Scientist: The target is YggX, an Fe(2+)-trafficking protein from Vibrio: MKTILCAKYGKELEALPKPPIKGELGEKVYQKLSAKGWRLWQMCQTIIINDQGLNLMEDGAIAHVMESLSEFLESNEIEKELLNKLVKQDVELPDDLLAIAKERGLLDESDDKKLEPEDMFYEA

The starting design is a 93-residue minibinder: SELRRAIREAKRELEKRFEEYKKEMPEDEVQEKLKKLIEKRHKEILKAADKSPKGKRIRKAAEKSLENIEFLATTLLEIFYGHMSQFFQSLLQ

Here is the predicted structure of the unmutated complex.
Amino acid sequence: MKTILCAKYGKELEALPKPPIKGELGEKVYQKLSAKGWRLWQMCQTIIINDQGLNLMEDGAIAHVMESLSEFLESNEIEKELLNKLVKQDVELPDDLLAIAKERGLLDESDDKKLEPEDMFYEA
Amino acid sequence: SELRRAIREAKRELEKRFEEYKKEMPEDEVQEKLKKLIEKRHKEILKAADKSPKGKRIRKAAEKSLENIEFLATTLLEIFYGHMSQFFQSLLQ
Repeated sequence: MKTILCAKYGKELEALPKPPIKGELGEKVYQKLSAKGWRLWQMCQTIIINDQGLNLMEDGAIAHVMESLSEFLESNEIEKELLNKLVKQDVELPDDLLAIAKERGLLDESDDKKLEPEDMFYEA
Repeated sequence: SELRRAIREAKRELEKRFEEYKKEMPEDEVQEKLKKLIEKRHKEILKAADKSPKGKRIRKAAEKSLENIEFLATTLLEIFYGHMSQFFQSLLQ
């Protein structure tokens, strides 16, 4: 089983078996993301489509999602917004993804006062 | 018309097969089988559009949709299915 240092999780994880889409973007995904990192993108993709009300039949909608994938590969801003939305909606996340999100400061503390007992603890 | 029948049959088969495949196999297999079915039906619609006086707009839409199927098949199964069902329905309008 081939592994890769995943840009999102920062550790060796199972690699994708092949580029998931054609072209340079697909090769970049293949080189940078584990299968688990790709799954994170698929969650981001789903939220982007649903939250923005994208109609994939409209001109430019698919290009917009592809541009978001390119940004996802270069920064953490997309998954930061996604993860905070899911937490607010009480959507269950994988435990290791939630732990990494908290460790890397991807959660917006101003809006998560009902997240978990240890997250509700504050010095005031 | 033959073109409208091809479109209606594509939508009906998509809906029928989605329900059947969901019961019989994992989502990854469902997605792959739906992708192949959708590609086949796009090609049938394109052939029917070539024979129809009103087929030019539908041909253009189906060609663009076909180009995007590989990317669309990376989306969540429910989004992929819903998009394709909506696409075929839009061709009937």

Where do they meet?

Colleague: The target offers helical residues, including Gln42, Gln45, Thr46, Ile49, Ile62, Val65 and Met66, and loops around Ile21 and from Leu54 to Asp59. The binder faces them with its third and fourth helices and the loop between. Every structure and binding change here is a computed prediction, not a measurement. Each round edits the reference, the best design so far.

Scientist: Does Ile79 to Val disrupt the binder's association with the target?

Colleague: Yes, association is predicted to weaken. Ile79, in the binder's fourth helix, rests against the target's Thr46 and Ile49. Valine is one carbon shorter and may not reach as well, though the variant has no reliable placement in which to check. Isoleucine stays.

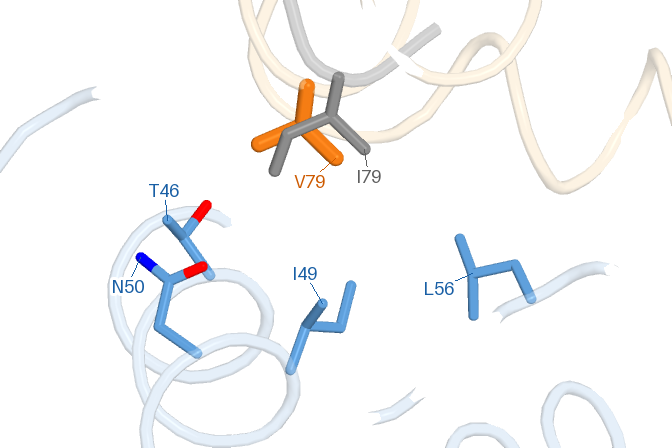
Ile79 to Val near target Thr46 and Ile49, with the old side chain gray, the new one orange and target residues blue. In every panel, a dashed line is a polar contact in that particular model; the description keeps to bonds found in a majority of the models.

Scientist: Is the Phe87 to Lys variant predicted to bind more strongly?

Colleague: No, it appears to bind far more weakly. Phe87, further along the fourth helix, only grazes the target's Met57, and the lysine variant cannot be positioned with confidence. So light a contact hardly explains the loss, but a charge may be unwelcome beside that nonpolar side chain.

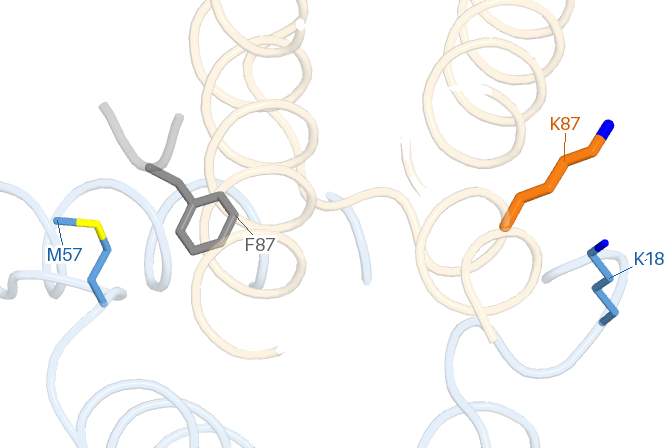
Phe87 to Lys near target Lys18 and Met57, with the variant laid onto the reference's pose.

Scientist: I need a binder at least as good as the reference. Does Asn68 to Phe clear that bar?

Colleague: No, it is predicted to fall far short. Asn68, in the binder's third helix, lies against the target's Ile62. An aromatic ring might seem a natural partner for isoleucine, but no convincing complex emerges. There may simply be too little room.

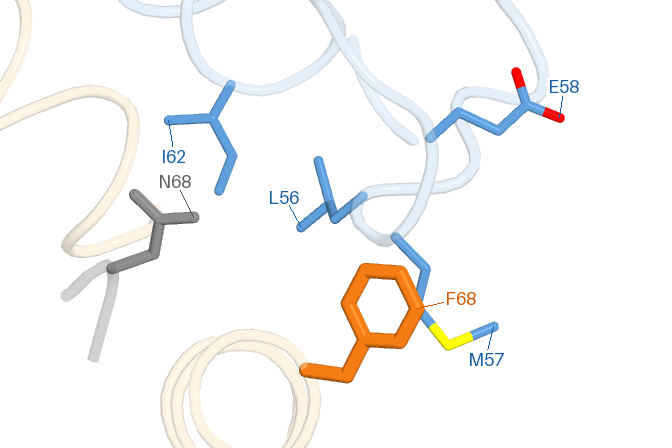
Asn68 to Phe near target Leu56, Met57 and Ile62, with the variant overlaid on the reference's pose.

Scientist: Does His83 to Gln make the binder less effective?

Colleague: No, it is predicted to be far more effective. In the fourth helix, His83 leans on the target's Leu56 and Met57. Glutamine still touches Leu56 and forms hydrogen bonds to the backbone of target Leu54 and Leu56. Loops often leave backbone groups free to pair, and a flexible amide probably reaches them better than a rigid ring.

Scientist: Does anything else shift?

Colleague: The binder's Ser65 and Leu72 now meet target Met57, and its Leu76 meets target Gln42. Meanwhile, binder Glu70, Leu72 and Gln86 let go of target Lys22, Ile62 and Met57, respectively. This variant becomes the reference.

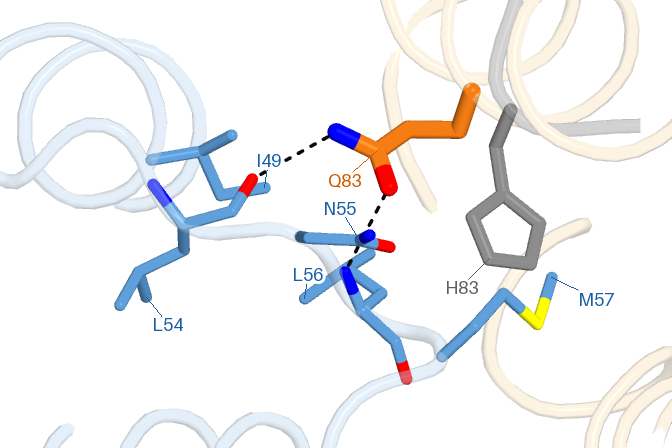
His83 to Gln beside target Leu54, Asn55, Leu56 and Met57.

Scientist: Assess whether Lys64 to Arg damages binding.

Colleague: It doesn't; predicted binding holds about steady. Lys64, in the third helix, forms a salt bridge with the target's Asp59. Arginine preserves the positive charge and the bridge, and also lies against Asp59, to no evident benefit. The reference keeps lysine.

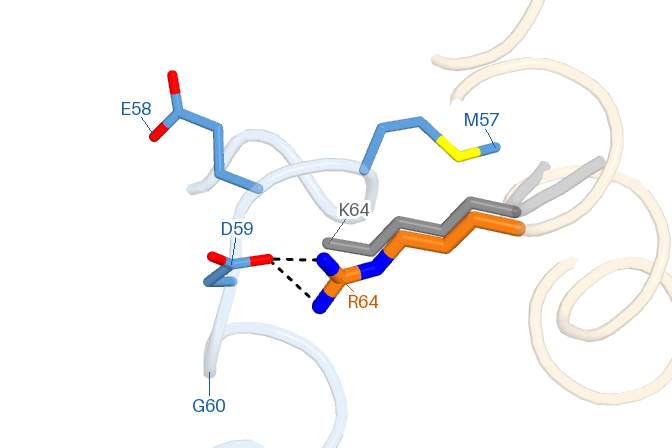
Lys64 to Arg near target Met57, Glu58 and Asp59.

Scientist: Does Asn68 to Tyr disrupt association?

Colleague: Yes, severely, according to the prediction. Asparagine fits against the target's Ile62, whereas tyrosine leaves the binding arrangement uncertain. Phenylalanine fares similarly, so the added hydroxyl is no remedy, and the bulky ring is the likely problem in both. Asn68 stays.

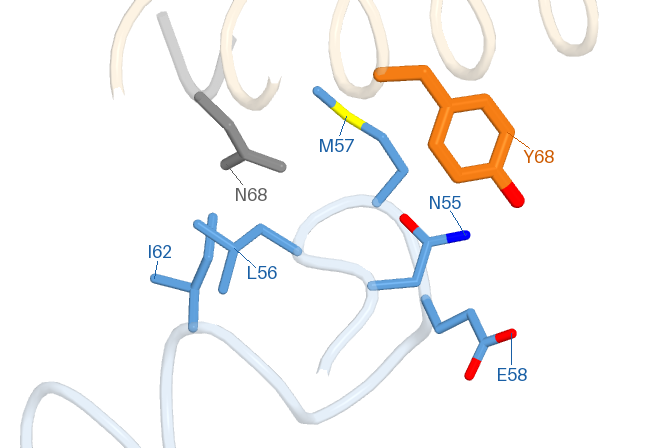
Asn68 to Tyr near target Leu56, Met57 and Ile62, with the variant superimposed on the reference's pose.

Scientist: Is the Leu76 to Pro variant expected to bind more strongly?

Colleague: Yes, it appears to. Position 76 is in the loop linking the binder's third and fourth helices, and both residues sit against the target's Gln42, so the contacts don't explain the gain. Leucine may be a poor match for these polar surroundings, or proline may suit the turn. Pro76 joins Gln83 in the reference.

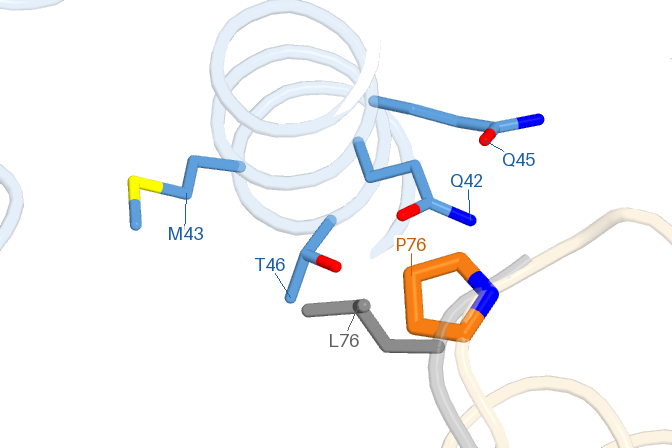
Leu76 to Pro near target Gln42, Gln45 and Thr46.

Scientist: Does Ser65 to Asp at least match the reference?

Colleague: No, its predicted binding is far poorer. Ser65, in the third helix, touches the target's Met57, and so does aspartate. The difference is presumably chemical: a carboxylate is costly to shield from water against methionine, and the target's acidic Glu58 and Asp59 follow in the same loop. Serine stays.

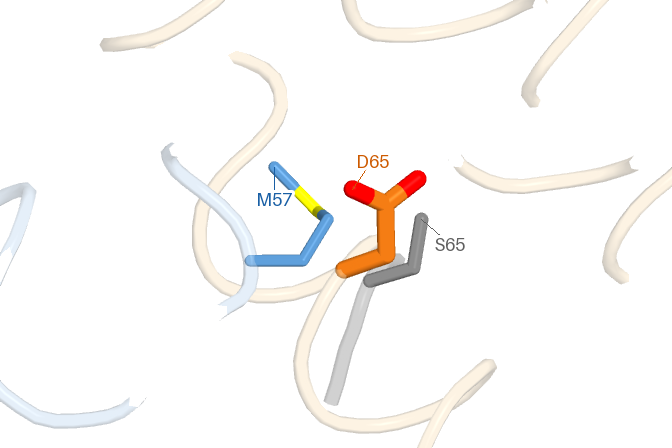
Ser65 to Asp beside target Met57.

Scientist: Does Phe87 to Leu leave the binder less effective?

Colleague: Yes, less effective in the prediction. In the current reference, Phe87 sits properly against the target's Met57. Leucine does too, but binder Ser65 loses touch with Met57, and binder Thr74 loses its backbone hydrogen bond to target Gln42. Taken with the lysine result, this suggests that nonpolar character helps and that the broad ring seats the binder best. Phenylalanine is retained.

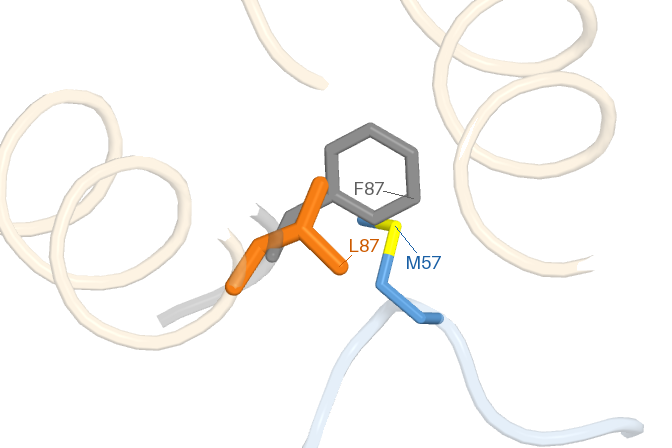
Phe87 to Leu beside target Met57.

Scientist: Assess whether Leu72 to Phe harms binding.

Colleague: It does; modelled binding suffers. Leu72, in the third helix, nestles against the target's Leu56 and Met57. Phenylalanine keeps these partners and also reaches Ile62, yet touching more is not the same as fitting better. The ring may crowd a space that suits leucine, which stays.

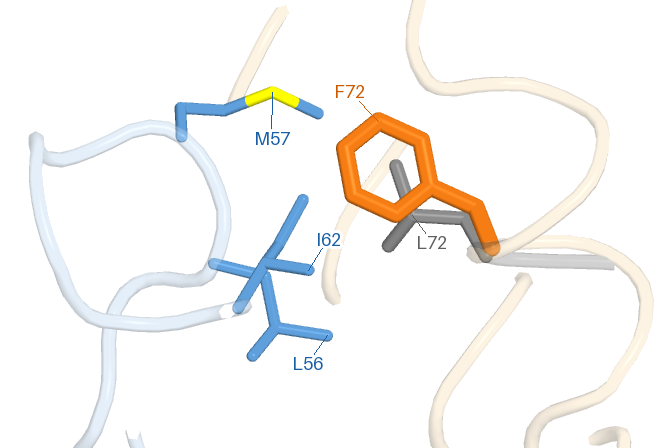
Leu72 to Phe among target Leu56, Met57 and Ile62.

Scientist: Does Pro76 to Glu disrupt association?

Colleague: No, predicted association is essentially unaffected. Glutamate keeps the loop's contact with target Gln42 and adds a hydrogen bond to target Thr46, while binder Lys64 loses a hydrogen bond to the backbone of target Met57. Those changes may cancel. Proline's rigidity therefore seems dispensable here, but with nothing gained it remains in the reference.

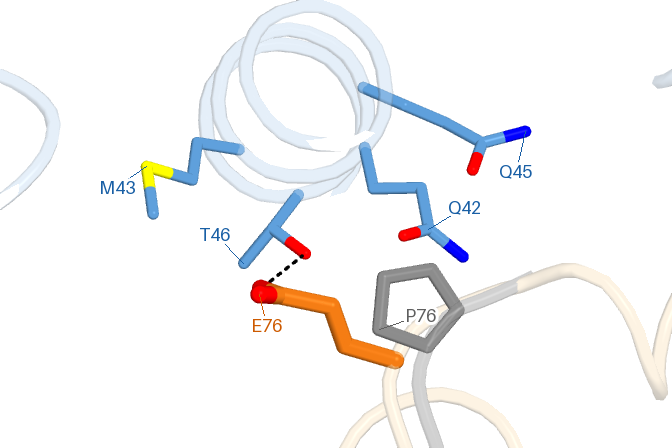
Pro76 to Glu near target Gln42 and Thr46.

Scientist: Is the Ile79 to Ser variant predicted to bind more tightly?

Colleague: No, it appears to bind much more weakly. Where isoleucine presses against the target's Thr46 and Ile49, serine only brushes them, and binder Lys64 loses its bond to the target's Met57 backbone. With valine also a loss, this spot seems to need isoleucine's full nonpolar bulk, and it is kept.

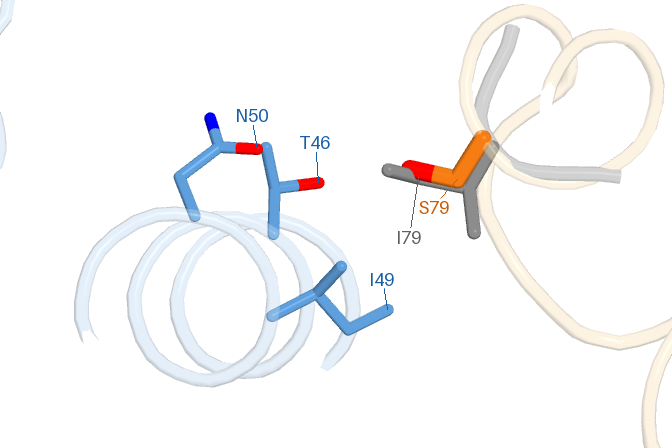
Ile79 to Ser near target Thr46, Ile49 and Asn50.

Scientist: I still need something as good as the reference. Does Gln83 to Ala qualify?

Colleague: No, it is predicted to miss by a wide margin. Alanine's side chain cannot hydrogen-bond to the backbone of target Leu54 and Leu56, and it scarcely reaches Leu56 or Met57. The binder's Lys64 and Ser65 also lose their hold on Met57, although its Phe71 picks up target Ile21. This suggests that glutamine's advantage comes from its own bonds, beyond merely removing histidine. Gln83 stays.

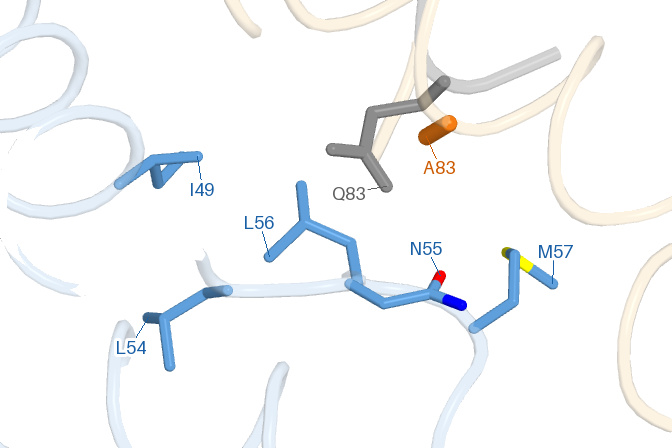
Gln83 to Ala beside target Leu54, Leu56 and Met57.

Scientist: Does Gln86 to Leu make the binder less effective?

Colleague: Yes, the computed binding is weaker. Gln86, in the fourth helix, just skims the target's Asn55, and leucine makes no lasting contact with the target. That small change explains little, though a polar side chain may suit this edge of the interface better. Glutamine remains.

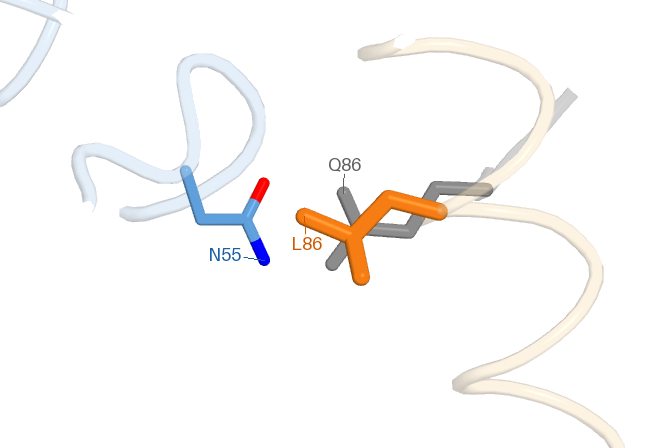
Gln86 to Leu near target Asn55.

Scientist: Assess whether Phe71 to Ile damages binding.

Colleague: It does; predicted binding suffers badly. From the third helix, Phe71 spans a hydrophobic patch formed by the target's Ile62, Val65 and Met66. Isoleucine reaches only Ile62. It is nonpolar too, so the ring's size and reach are probably what matter. Phe71 is kept.

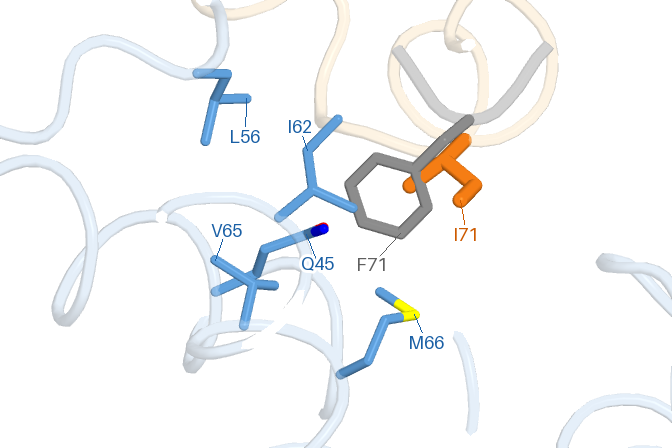
Phe71 to Ile near target Ile62, Val65 and Met66.

Scientist: Does Thr75 to Arg disrupt association?

Colleague: Yes, the predicted disruption is large. Thr75, in the binder's connecting loop, tucks against the target's Gln45. The arginine variant yields no trustworthy pose, so I can only infer that a long, charged side chain is hard to accommodate there. Threonine stays.

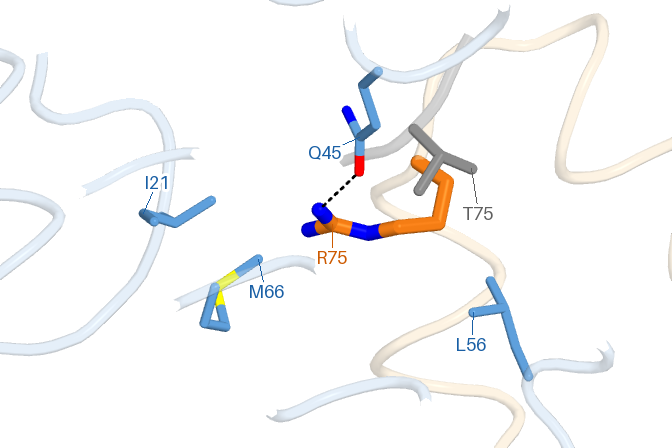
Thr75 to Arg near target Ile21, Gln45 and Met66, with the variant laid onto the reference's pose.

Scientist: Is the Lys64 to Tyr variant predicted to bind more strongly?

Colleague: No, it appears comparable. Tyrosine gives up lysine's salt bridge to target Asp59 and its hydrogen bond to the target's Met57 backbone, and lies against Met57 instead. New packing may offset the lost polar bonds. Since arginine is also tolerated, this position seems flexible, and the reference is unchanged.

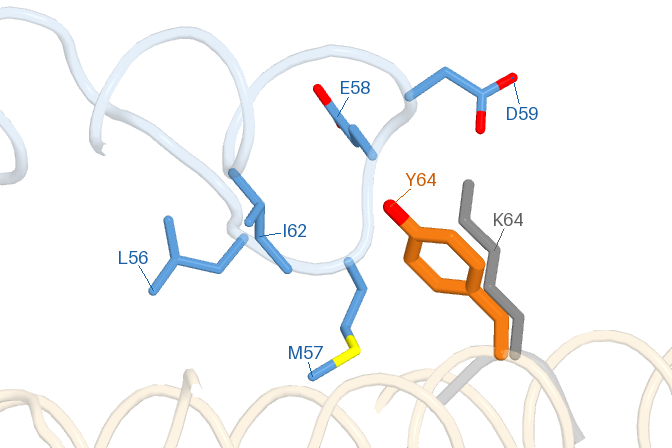
Lys64 to Tyr near target Met57 and Asp59.

Scientist: Which design comes out best overall?

Colleague: The one carrying His83 to Gln and Leu76 to Pro. It is predicted to bind far better than the start, with a confidently modelled interface. Its sequence is: SELRRAIREAKRELEKRFEEYKKEMPEDEVQEKLKKLIEKRHKEILKAADKSPKGKRIRKAAEKSLENIEFLATTPLEIFYGQMSQFFQSLLQ

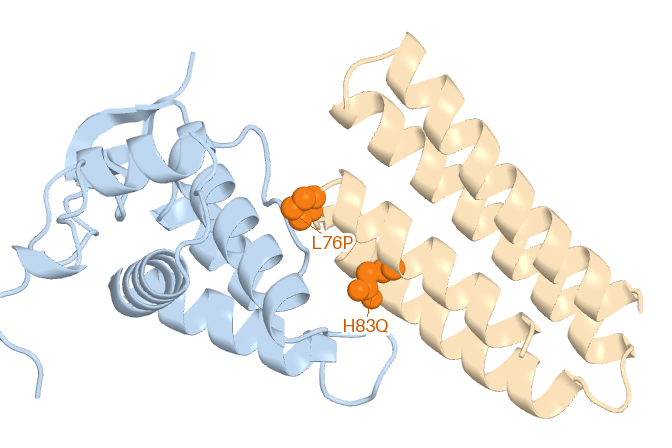
The final complex, with the target pale blue, the binder pale orange and the side chains that differ from the start as orange spheres.

Scientist: So what does this target want from a binder?

Colleague: The predictions favor glutamine at binder position 83, bonding to the backbone of target Leu54 and Leu56, amid well-fitted nonpolar side chains. Phe71 covers the target's Ile62, Val65 and Met66, and Ile79 meets its Thr46 and Ile49. Leu72 lies on the target's Leu56 and Met57, a methionine that the binder's Met84 and Phe87 also touch.

They also favor compact, neutral residues at the binder's Ser65, Asn68 and Thr75, and glutamine over leucine at 86. There is more freedom at 64, where lysine, arginine and tyrosine fare alike, and at 76, where proline or glutamate serves.

They argue against shrinking 71, 79, 83 or 87, putting aromatic rings at 68 or 72, and introducing aspartate at 65, arginine at 75 or lysine at 87. An added contact alone is no assurance of better predicted binding, because the side chain's size and chemistry must also suit the spot.